The starting design is an antibody Fv that sits across the strands and adjoining loops of its target, a sequence from a cadmium, zinc and cobalt-transporting ATPase of Bacillota. The structures here are computed, and every binding outcome is a prediction drawn from them, not a measurement.

Target sequence: MKKRFILEGIECANCAAKMENAINKLDGVKEATVNFMTQKLVIEGEDEKMPIIVQEAEKIVKDIESHVVMKKA

Starting design: VH: EVQLVESGGGLVQPGGSLRLSCAASGFTFSSYFMNWVRQAPGKGLEWVGQIRRETDSYTTHYAESVKGRFTISRDDSKNSLYLQMNSLKTEDTAVYYCARLDQLYDSLDYWGQGTTVTVSS VL: DIVMTQTPLSLSVTPGQPASISCKSSQSLQTEYKAGTFNWVLQKPGQSPQRLIYEVSNRSSGVPDRFSGSGSGTDFTLKISRVEAEDVGVYYCMQLLEPPTFGQGTKLEIK

Here is the predicted structure of the unmutated complex.
């Protein structure tokens, strides 16, 4: 399944790349993309693991840029 | 209907400055990222930069070719987008368009009519 | 930066005949989402650019169904099944990753 989010407040292109890389390493993630220009996060992953994937992705986003708010698109 | 109208173009010498405006109507301007795109005479389109919205602290991003010389700003109370161009070069000669980001479909969905900037001795 | 390379740069088409424009990206738009940032823009004579196709294949409102887009990875195509006089202009491909970049444009003329 795919989930889409807005990364409100993201300011740093390098931070966007770090978020993308870290989220791609999460268990059950097939593919994750952070588009800095549109501030969108798209995660494709295993249906059963998606709730945990989303929680871990939000933690990763906060750990890298603490002011960023991850909202459902 | 969505409308974007640029103004402020003109003739300027190298090293000079110019400020462009883009008046927006027909949509909630404050909710959108806005972009500047330019087109040199007889050439294609080149992205210049982007300004975000209030929830992003109005952060800006620029093409390398203009970074440090151009500044994008906006006034949401006036539905207006601005481009301050400093240290202008002959290579900056172009028609300048403002364009709205469609964040849902990752594209520039509406464009203005453009305003012409000529940088010449 | 991702370089977008269009071919041909100029096209002269008899009304009612098909046209095809190719756009190649210098880097693969590998994910479905990254490919979805690929779009086509049309600039008619004396007019500003307008969104034509978004997300590779979706027509913008008011765009006739004779326009179709396709592609993935590095290779994208815009097709016009039956060219009409109103289709004249310059067609640009673009991608909306960082930084956004455009193809050189393809000028479509009637002959």
């Amino acid at each position: 399944m795919k989930k889409r989010f807005i990364l409100e407040g993201i300011e740093c292109a390098n931070c966007a790349a770090k978020m993308e890389n870290a989220i791609n390493k999460l268990d059950g993630v097939k593919e994750a993309t952070v588009n800095f220009m549109t501030q969108k996060l798209v995660i494709e992953g295993e249906d059963e693991k998606m709730p945990i994937i989303v929680q871990e992705a939000e933690k990763i986003v906060k750990d890298i840029e603490s002011h960023v708010v991850m909202k459902k698109a | 209907e969505v409308q974007l109208v640029e103004s402020g173009g003109g003739l300027v010498q190298p090293g000079g400055s110019l400020r462009l405006s883009c008046a927006a109507s027909g949509f909630t301007f404050s909710s959108y990222f806005m972009n500047w795109v330019r087109q040199a005479p007889g050439k294609g389109l080149e992205w210049v930069g982007q300004i975000r919205r209030e929830t992003d602290s109005y952060t800006t991003h620029y093409a390398e070719s203009v970074k440090g010389r151009f500044t994008i700003s906006r006034d949401d109370s006036k539905n207006s987008l601005y481009l301050q161009m400093n240290s202008l070069k002959t290579e900056d000669t172009a028609v300048y368009y403002c364009a709205r980001l469609d964040q849902l479909y990752d594209s520039l969905d509406y464009w203005g009519q453009g305003t012409t900037v000529t940088v010449s001795s | 930066d991702i370089v977008m390379t269009q071919t041909p740069l100029s096209l002269s088409v008899t009304p009612g005949q098909p046209a095809s424009i190719s756009c190649k990206s210098s880097q693969s738009l590998q994910t479905e989402y990254k490919a979805g940032t690929f779009n086509w823009v049309l600039q008619k004579p004396g007019q500003s650019p307008q969104r034509l196709i978004y997300e590779v294949s979706n027509r913008s409102s008011g765009v006739p169904d004779r326009f179709s887009g396709s592609g993935s990875g590095t290779d994208f195509t815009l097709k016009i099944s039956r060219v009409e006089a109103e289709d004249v202009g310059v067609y640009y491909c673009m991608q909306l990753l960082e930084p956004p970049t455009f193809g050189q444009g393809t000028k479509l003329e009637i002959k």

Numbering runs sequentially along each chain, not by an antibody scheme. In CDR-H2, heavy-chain Arg52 and Asp56 hydrogen-bond to backbone in the target's loops. CDR-H3 meets target Thr38, Gln39 and Lys40, while CDR-L1 lies over the strands around target Thr33 and Val42. Both chains close around target Met37. This design is our first lead.

Q: Do heavy-chain D56P, light-chain Y33F and light-chain E98D together reduce predicted binding to the target?

A: Yes, they reduce it, and the lead stays. Heavy-chain Asp56 hydrogen-bonds to target Gln39 and the Gly9 backbone, whereas proline only rests against Gly9. Without its hydroxyl, light-chain residue 33 loses its hydrogen bonds to target Asn35 and Thr38 and shifts toward Lys2, Glu31 and Glu44. Light-chain Asp98 still touches target Met37. The lost hydrogen bonds are a plausible cause, though no one substitution can be blamed.

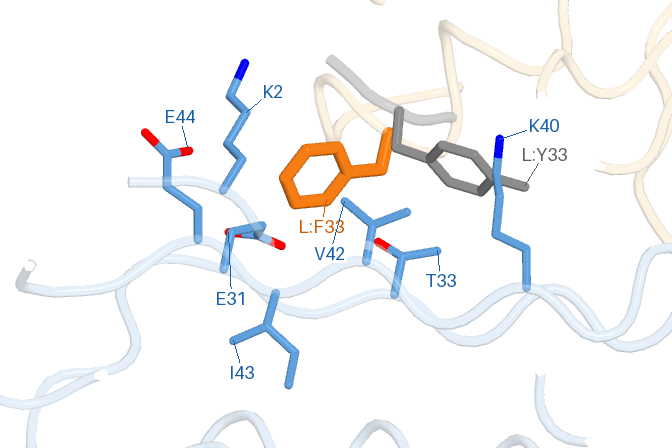
Light-chain Y33F, with the old side chain in gray, the new one in orange, and target residues including Thr33, Lys40 and Val42 in blue. In every panel, a dashed line is a polar contact in that particular model; only those that persist from model to model count as bonds in the text.

Q: I'm curious what you think: is heavy-chain D56Y predicted to hold the target more firmly than the current lead does?

A: No, far less firmly. The model finds no reliable placement for this design, so there are no new contacts to read. A bulky ring probably cannot reproduce the short aspartate's hydrogen bonds to target Gly9 and Gln39.

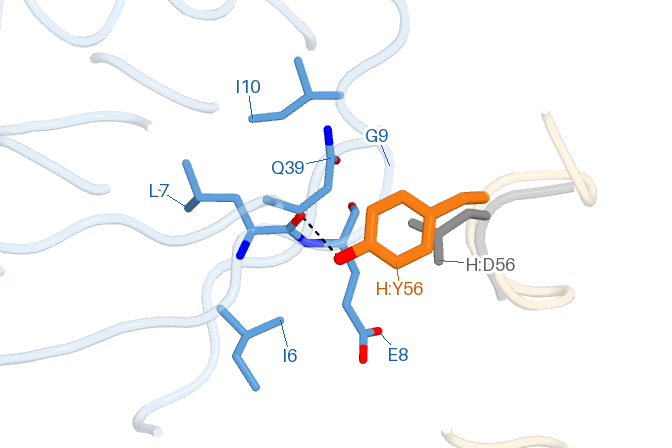
Heavy-chain D56Y beside target Glu8, Gly9, Ile10 and Gln39.

Q: Does heavy-chain D56F, with light-chain T31S and Y33K, make this a better predicted binder?

A: No, a much worse one, and its docking is uncertain. Phenylalanine has no polar group to offer target Gly9 or Gln39. On the light chain, serine trims a side chain that touches target Glu31, and lysine removes the ring covering target Thr33 and Val42. Any of these could contribute.

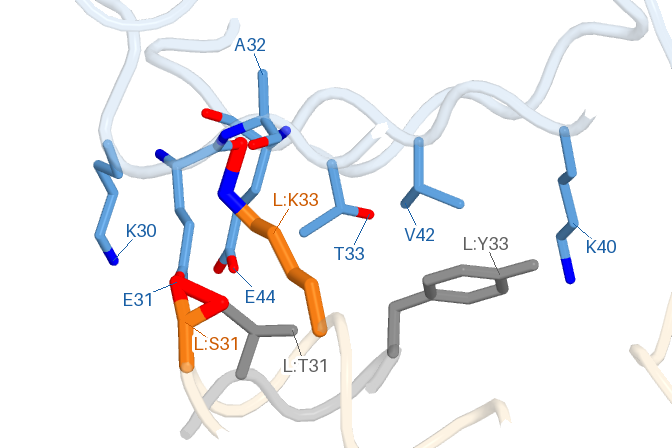
Light-chain Y33K and T31S near target Glu31, Thr33, Lys40 and Val42.

Q: True or false: the design with heavy-chain D56N and L101Y would outperform the current lead in predicted binding.

A: False, it would fall far short, with no settled arrangement on the target. Asparagine keeps aspartate's size but drops its charge and turns an acceptor into a donor. Tyrosine puts a larger ring where leucine fits against target Thr38. Because they arrive together, we cannot tell whether asparagine alone is tolerated.

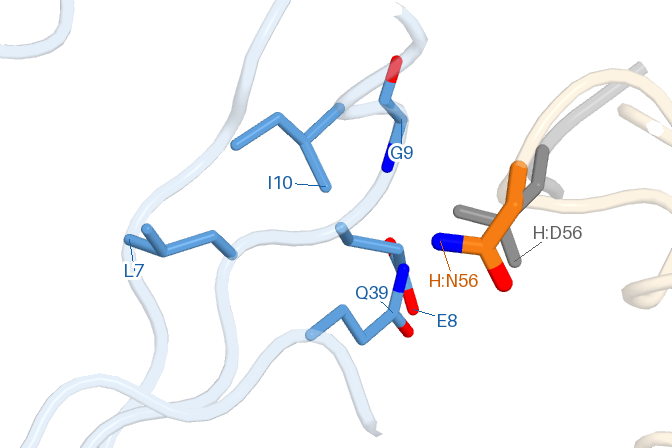
Heavy-chain D56N, laid onto the earlier design's pose, near target Glu8, Gly9 and Gln39.

Q: Is the design with heavy-chain F33P and R52E and light-chain E32D a poorer predicted binder than the current lead?

A: Yes, a far poorer one, and no dependable complex emerges. In the lead, heavy-chain Phe33 leans on target Gln39, heavy-chain Arg52 bonds to the backbone of target Ile10 and Phe36, and light-chain Glu32 pairs with target Lys2. Glutamate cannot donate hydrogen bonds as arginine does, but the proline or the shortened acid may also matter.

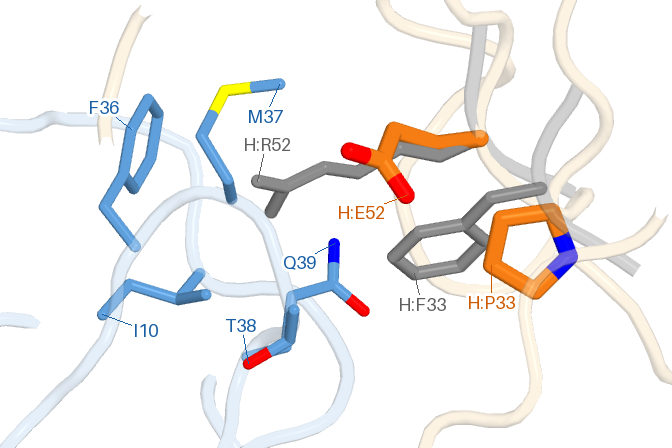
Heavy-chain R52E and F33P with target Ile10, Phe36 and Gln39.

Q: Do heavy-chain L101I, Q103H and D106N reduce predicted binding?

A: Yes, sharply, and the binding geometry is unresolved. All three original side chains touch target Thr38. Heavy-chain Gln103 also hydrogen-bonds to target Gln39, and heavy-chain Asp106 forms a salt bridge with target Lys40, which neutral asparagine cannot do. Together the substitutions probably disrupt this closely fitted patch.

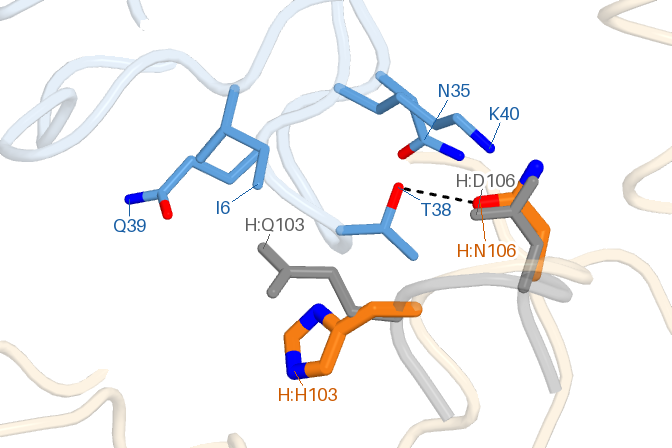
Heavy-chain D106N and Q103H around target Thr38, Gln39 and Lys40.

Q: I'd welcome your view: does heavy-chain F33Y leave the target bound more firmly in the model than the current lead does?

A: No, much less firmly. The only addition is a hydroxyl on the ring that meets target Gln39, yet the design no longer docks convincingly. The site may lack room or a partner for that hydroxyl, though no contacts are available to confirm it.

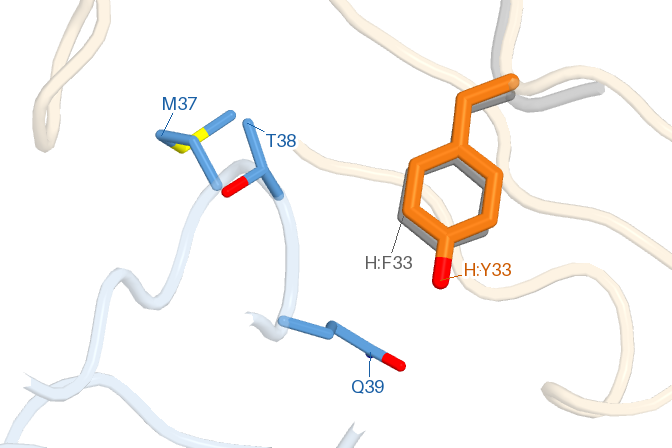
Heavy-chain F33Y next to target Met37, Thr38 and Gln39.

Q: Does heavy-chain D106E make this a better predicted binder?

A: Yes, it does, and this design becomes the current lead. Glutamate keeps the salt bridge to target Lys40 and the hydrogen bond to Thr38, while adding a hydrogen bond to Asn35 and packing against Lys40. One extra methylene seems to provide reach without sacrificing charge.

The surroundings adjust too. Light-chain Thr31 gains a hydrogen bond to target Glu31, while light-chain Tyr33, heavy-chain Arg53 and heavy-chain Gln103 give up bonds to target Asn35, Gln39 and Lys40, respectively. Light-chain Glu32 also comes near the like charge of target Glu44.

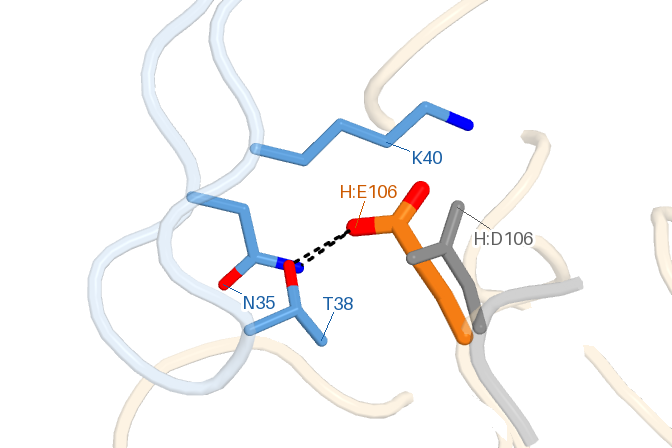
Heavy-chain D106E with target Asn35, Thr38 and Lys40.

Q: True or false: adding heavy-chain L104I and light-chain Y33H and T37A would beat the current lead in predicted binding.

A: True, it would, and all three are carried forward. Heavy-chain Ile104 keeps the backbone hydrogen bond to target Lys40 and adds nonpolar contact with target Ile6 and Ala73. In the outgoing lead, light-chain Tyr33 hydrogen-bonds to target Glu44. Histidine bonds to both Glu44 and Glu31 while still covering target Thr33 and Val42, and its ring nitrogens plausibly suit that acidic pair. Light-chain residue 37 only grazes target Asn35 before and after. The credit belongs to the group.

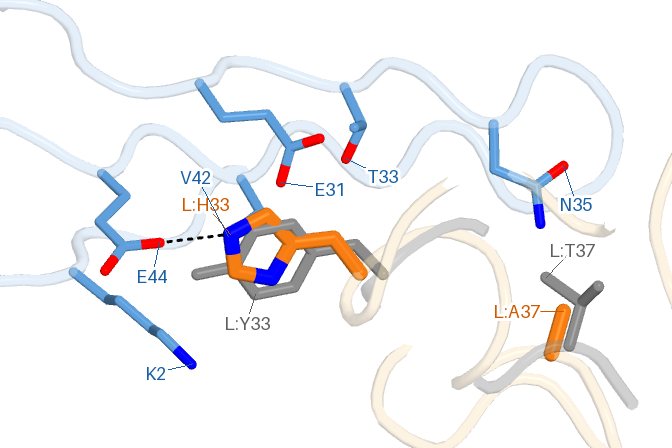
Light-chain Y33H and T37A near target Glu31, Thr33, Asn35 and Glu44.

Q: Is the design with heavy-chain F33S and light-chain P100W expected to be a poorer binder than the current lead?

A: Yes, far poorer. Serine loses phenylalanine's contact with target Gln39, while tryptophan touches target Met37 as proline does. Nearby, heavy-chain Gln50 loses its bond to the target Met37 backbone, and heavy-chain Thr55 lets go of target Glu8. A gap at one position, crowding at the other, or both could explain this.

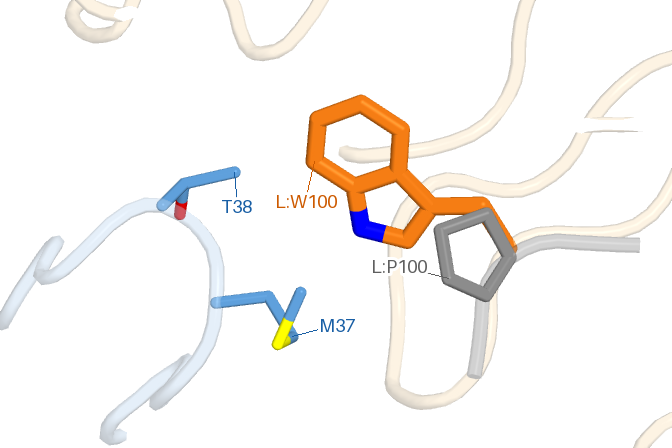
Light-chain P100W beside target Met37 and Thr38.

Q: Do heavy-chain F33L and T55V reduce predicted binding?

A: No, they increase it, and both join the current lead. Leucine only brushes target Met37 and Gln39, and valine stays against target Glu8 without threonine's hydrogen bond, so their own contacts do not explain the gain. Their neighbors may settle better: heavy-chain Arg52 now lies against target Gln39, and heavy-chain Gln103 against target Ile6. Neither substitution is tested alone.

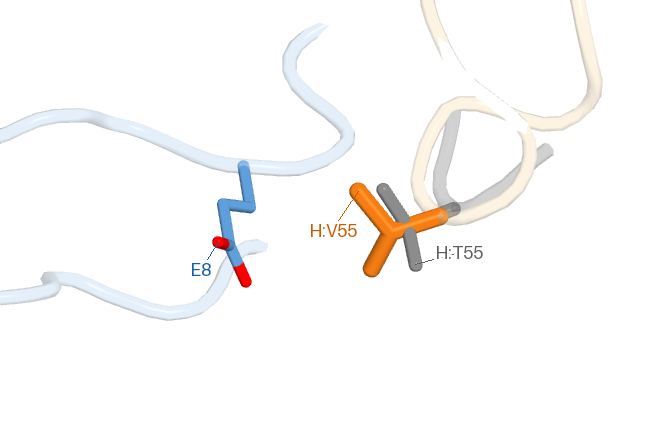
Heavy-chain T55V next to target Glu8.

Q: I wonder how you would call this one: do light-chain T31N and P99S give a firmer predicted hold than the current lead has?

A: No, about as firm, so the lead stays. Asparagine reproduces threonine's hydrogen bond and packing with target Glu31. Serine makes glancing contact with target Met37, where proline makes no lasting contact, while light-chain Glu98 slips off that methionine.

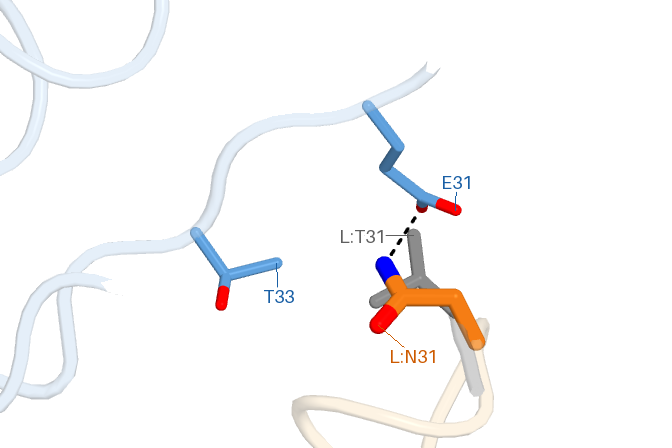
Light-chain T31N with target Glu31 and Thr33.

Q: Do heavy-chain L33S and Q103K make this a better predicted binder?

A: No, a much worse one. Lysine keeps a hydrogen bond to target Gln39 but loses glutamine's bond to the Thr38 backbone and its contact with Ile6. The salt bridge from light-chain Glu55 to target Lys40 also disappears. Serine just skims target Gln39. Both designs with heavy-chain Ser33 fare badly, but each carries another substitution, so serine remains only a suspect.

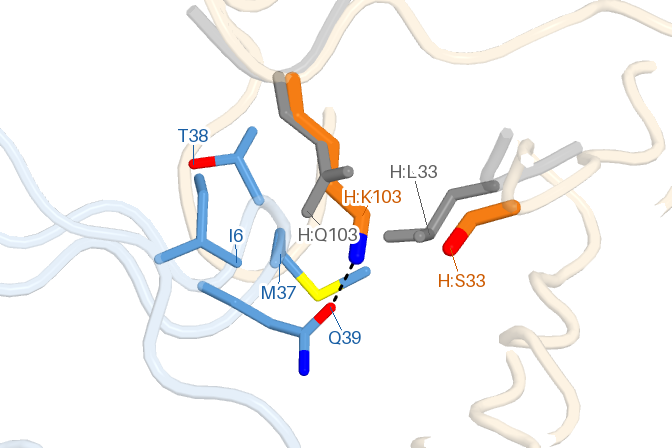
Heavy-chain Q103K and L33S among target Ile6, Met37, Thr38 and Gln39.

Q: True or false: the heavy-chain R52I design would outperform the current lead in modelled binding.

A: False, it would underperform by a wide margin. Isoleucine cannot make arginine's hydrogen bonds to the backbone of target Ile10 and Phe36, and it scarcely reaches Gln39. Heavy-chain Arg53 also trades its salt bridge with target Glu8 for a hydrogen bond to target Gln39. This lone substitution suggests that a long hydrogen-bond donor spanning both target loops matters greatly.

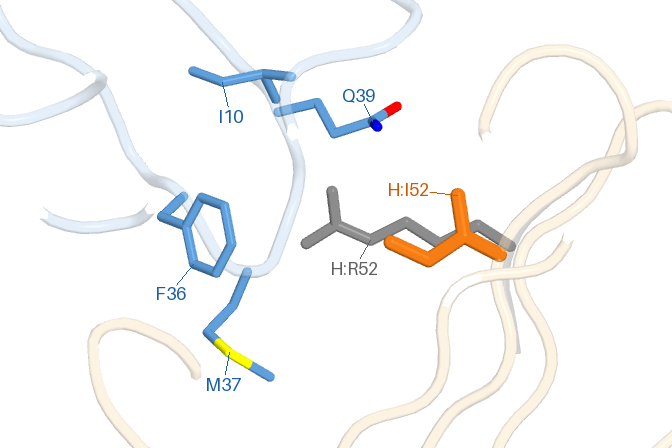
Heavy-chain R52I near target Ile10, Phe36, Met37 and Gln39.

Q: Is the light-chain L97A design a poorer predicted binder than the current lead?

A: No, a roughly equivalent one, and it is not kept. Alanine gives up most of leucine's contact with target Asn35. Light-chain Pro99 takes over from light-chain Glu98 and Pro100 against target Met37, and light-chain Lys34 loses its salt bridge to target Glu20. This part of the interface appears able to rearrange at little cost.

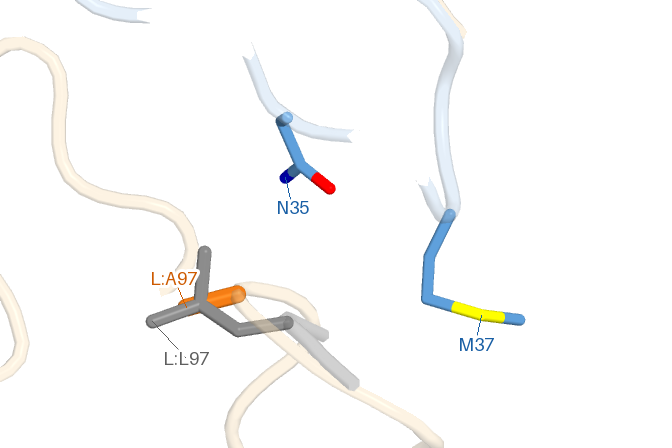
Light-chain L97A beside target Asn35 and Met37.

Q: Does light-chain T31N on its own reduce predicted binding?

A: No, it holds about level, and the lead keeps threonine. Either residue touches and hydrogen-bonds to target Glu31, and nothing else shifts. These two small polar side chains seem interchangeable here.

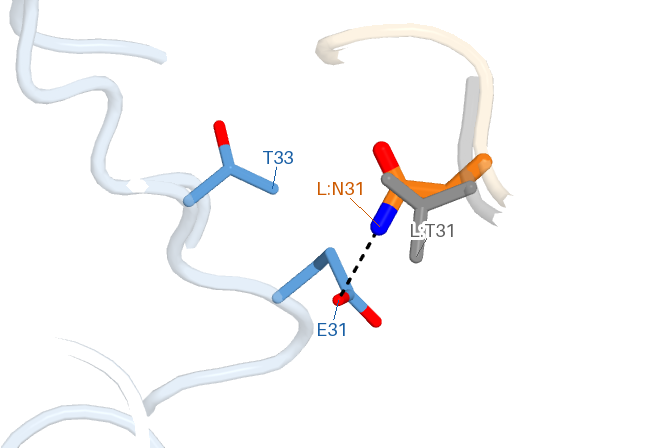
Light-chain T31N facing target Glu31 and Thr33.

Q: I'd appreciate your insight: is light-chain H33N expected to bind the target more firmly than the current lead?

A: No, about as firmly, so histidine stays. Asparagine keeps the hydrogen bond to target Glu31 and the contact with Thr33 and Val42, and it bonds to target Lys2 in place of Glu44. A ring appears dispensable when a polar side chain can find partners on this surface.

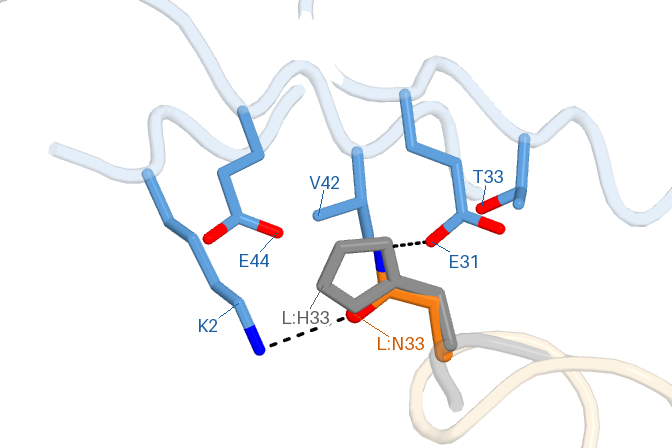
Light-chain H33N with target Lys2, Glu31, Thr33, Val42 and Glu44.

Q: Do heavy-chain R52Y and Q103Y make this a better predicted binder?

A: No, a far worse one, which the model cannot place with any certainty. Both original side chains are flexible and hydrogen-bond to target backbone, arginine at Ile10 and Phe36 and glutamine at Thr38. Rigid rings probably cannot match that geometry, though their separate effects are unknown.

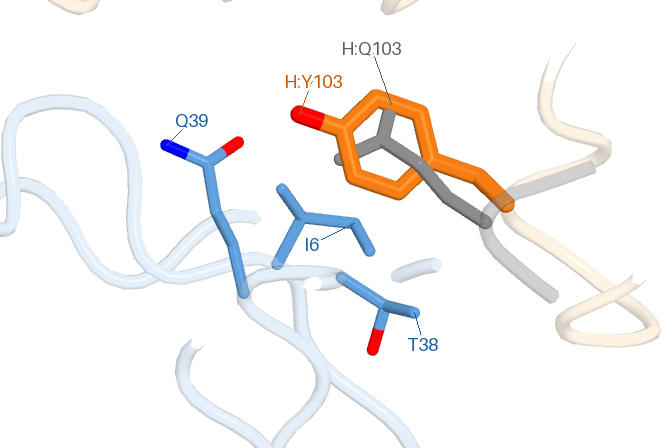
Heavy-chain Q103Y, laid onto the earlier design's pose, near target Ile6, Thr38 and Gln39.

The best design overall carries heavy-chain F33L, T55V, L104I and D106E with light-chain Y33H and T37A. It is predicted to bind far better than the starting design, and its interface is modelled with confidence.

Final design: VH: EVQLVESGGGLVQPGGSLRLSCAASGFTFSSYLMNWVRQAPGKGLEWVGQIRREVDSYTTHYAESVKGRFTISRDDSKNSLYLQMNSLKTEDTAVYYCARLDQIYESLDYWGQGTTVTVSS VL: DIVMTQTPLSLSVTPGQPASISCKSSQSLQTEHKAGAFNWVLQKPGQSPQRLIYEVSNRSSGVPDRFSGSGSGTDFTLKISRVEAEDVGVYYCMQLLEPPTFGQGTKLEIK

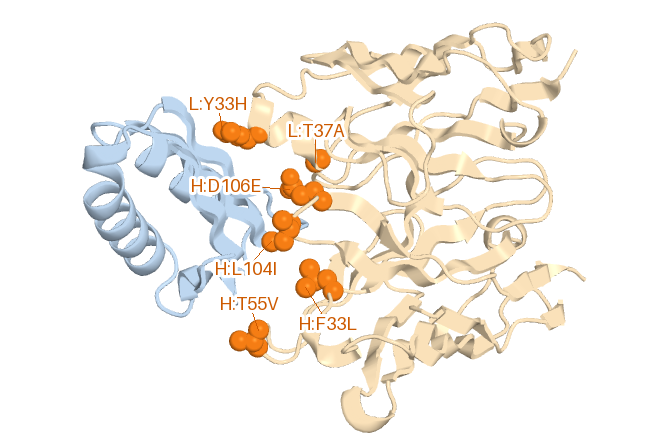
The whole final complex, with the target in pale blue, the binder in pale orange, and side chains that differ from the start as orange spheres.

The predictions favor a binder whose heavy chain makes well-fitted polar contacts with the target's Gly9 and Ile10 and its stretch from Asn35 to Lys40. That means arginine at heavy-chain 52 and aspartate at 56 to bond with target backbone, and glutamate at 106 to reach target Asn35, Thr38 and Lys40. Glutamine at heavy-chain 103 also looks worth keeping, although it is only ever replaced alongside other substitutions.

Around these anchors, the predictions favor moderate aliphatic side chains: leucine at heavy-chain 33, valine at 55 and isoleucine at 104, each supported as part of a combination, with leucine retained at 101. The light chain appears more forgiving, accepting histidine or asparagine at 33, threonine or asparagine at 31, and leucine or alanine at 97.

The clearest things to avoid are tyrosine at heavy-chain 33 or 56 and isoleucine at heavy-chain 52, each of which sharply lowers predicted binding by itself. Serine at heavy-chain 33, tryptophan at light-chain 100 and loss of the charge at heavy-chain 106 also call for caution, though the evidence against them comes only from combined substitutions.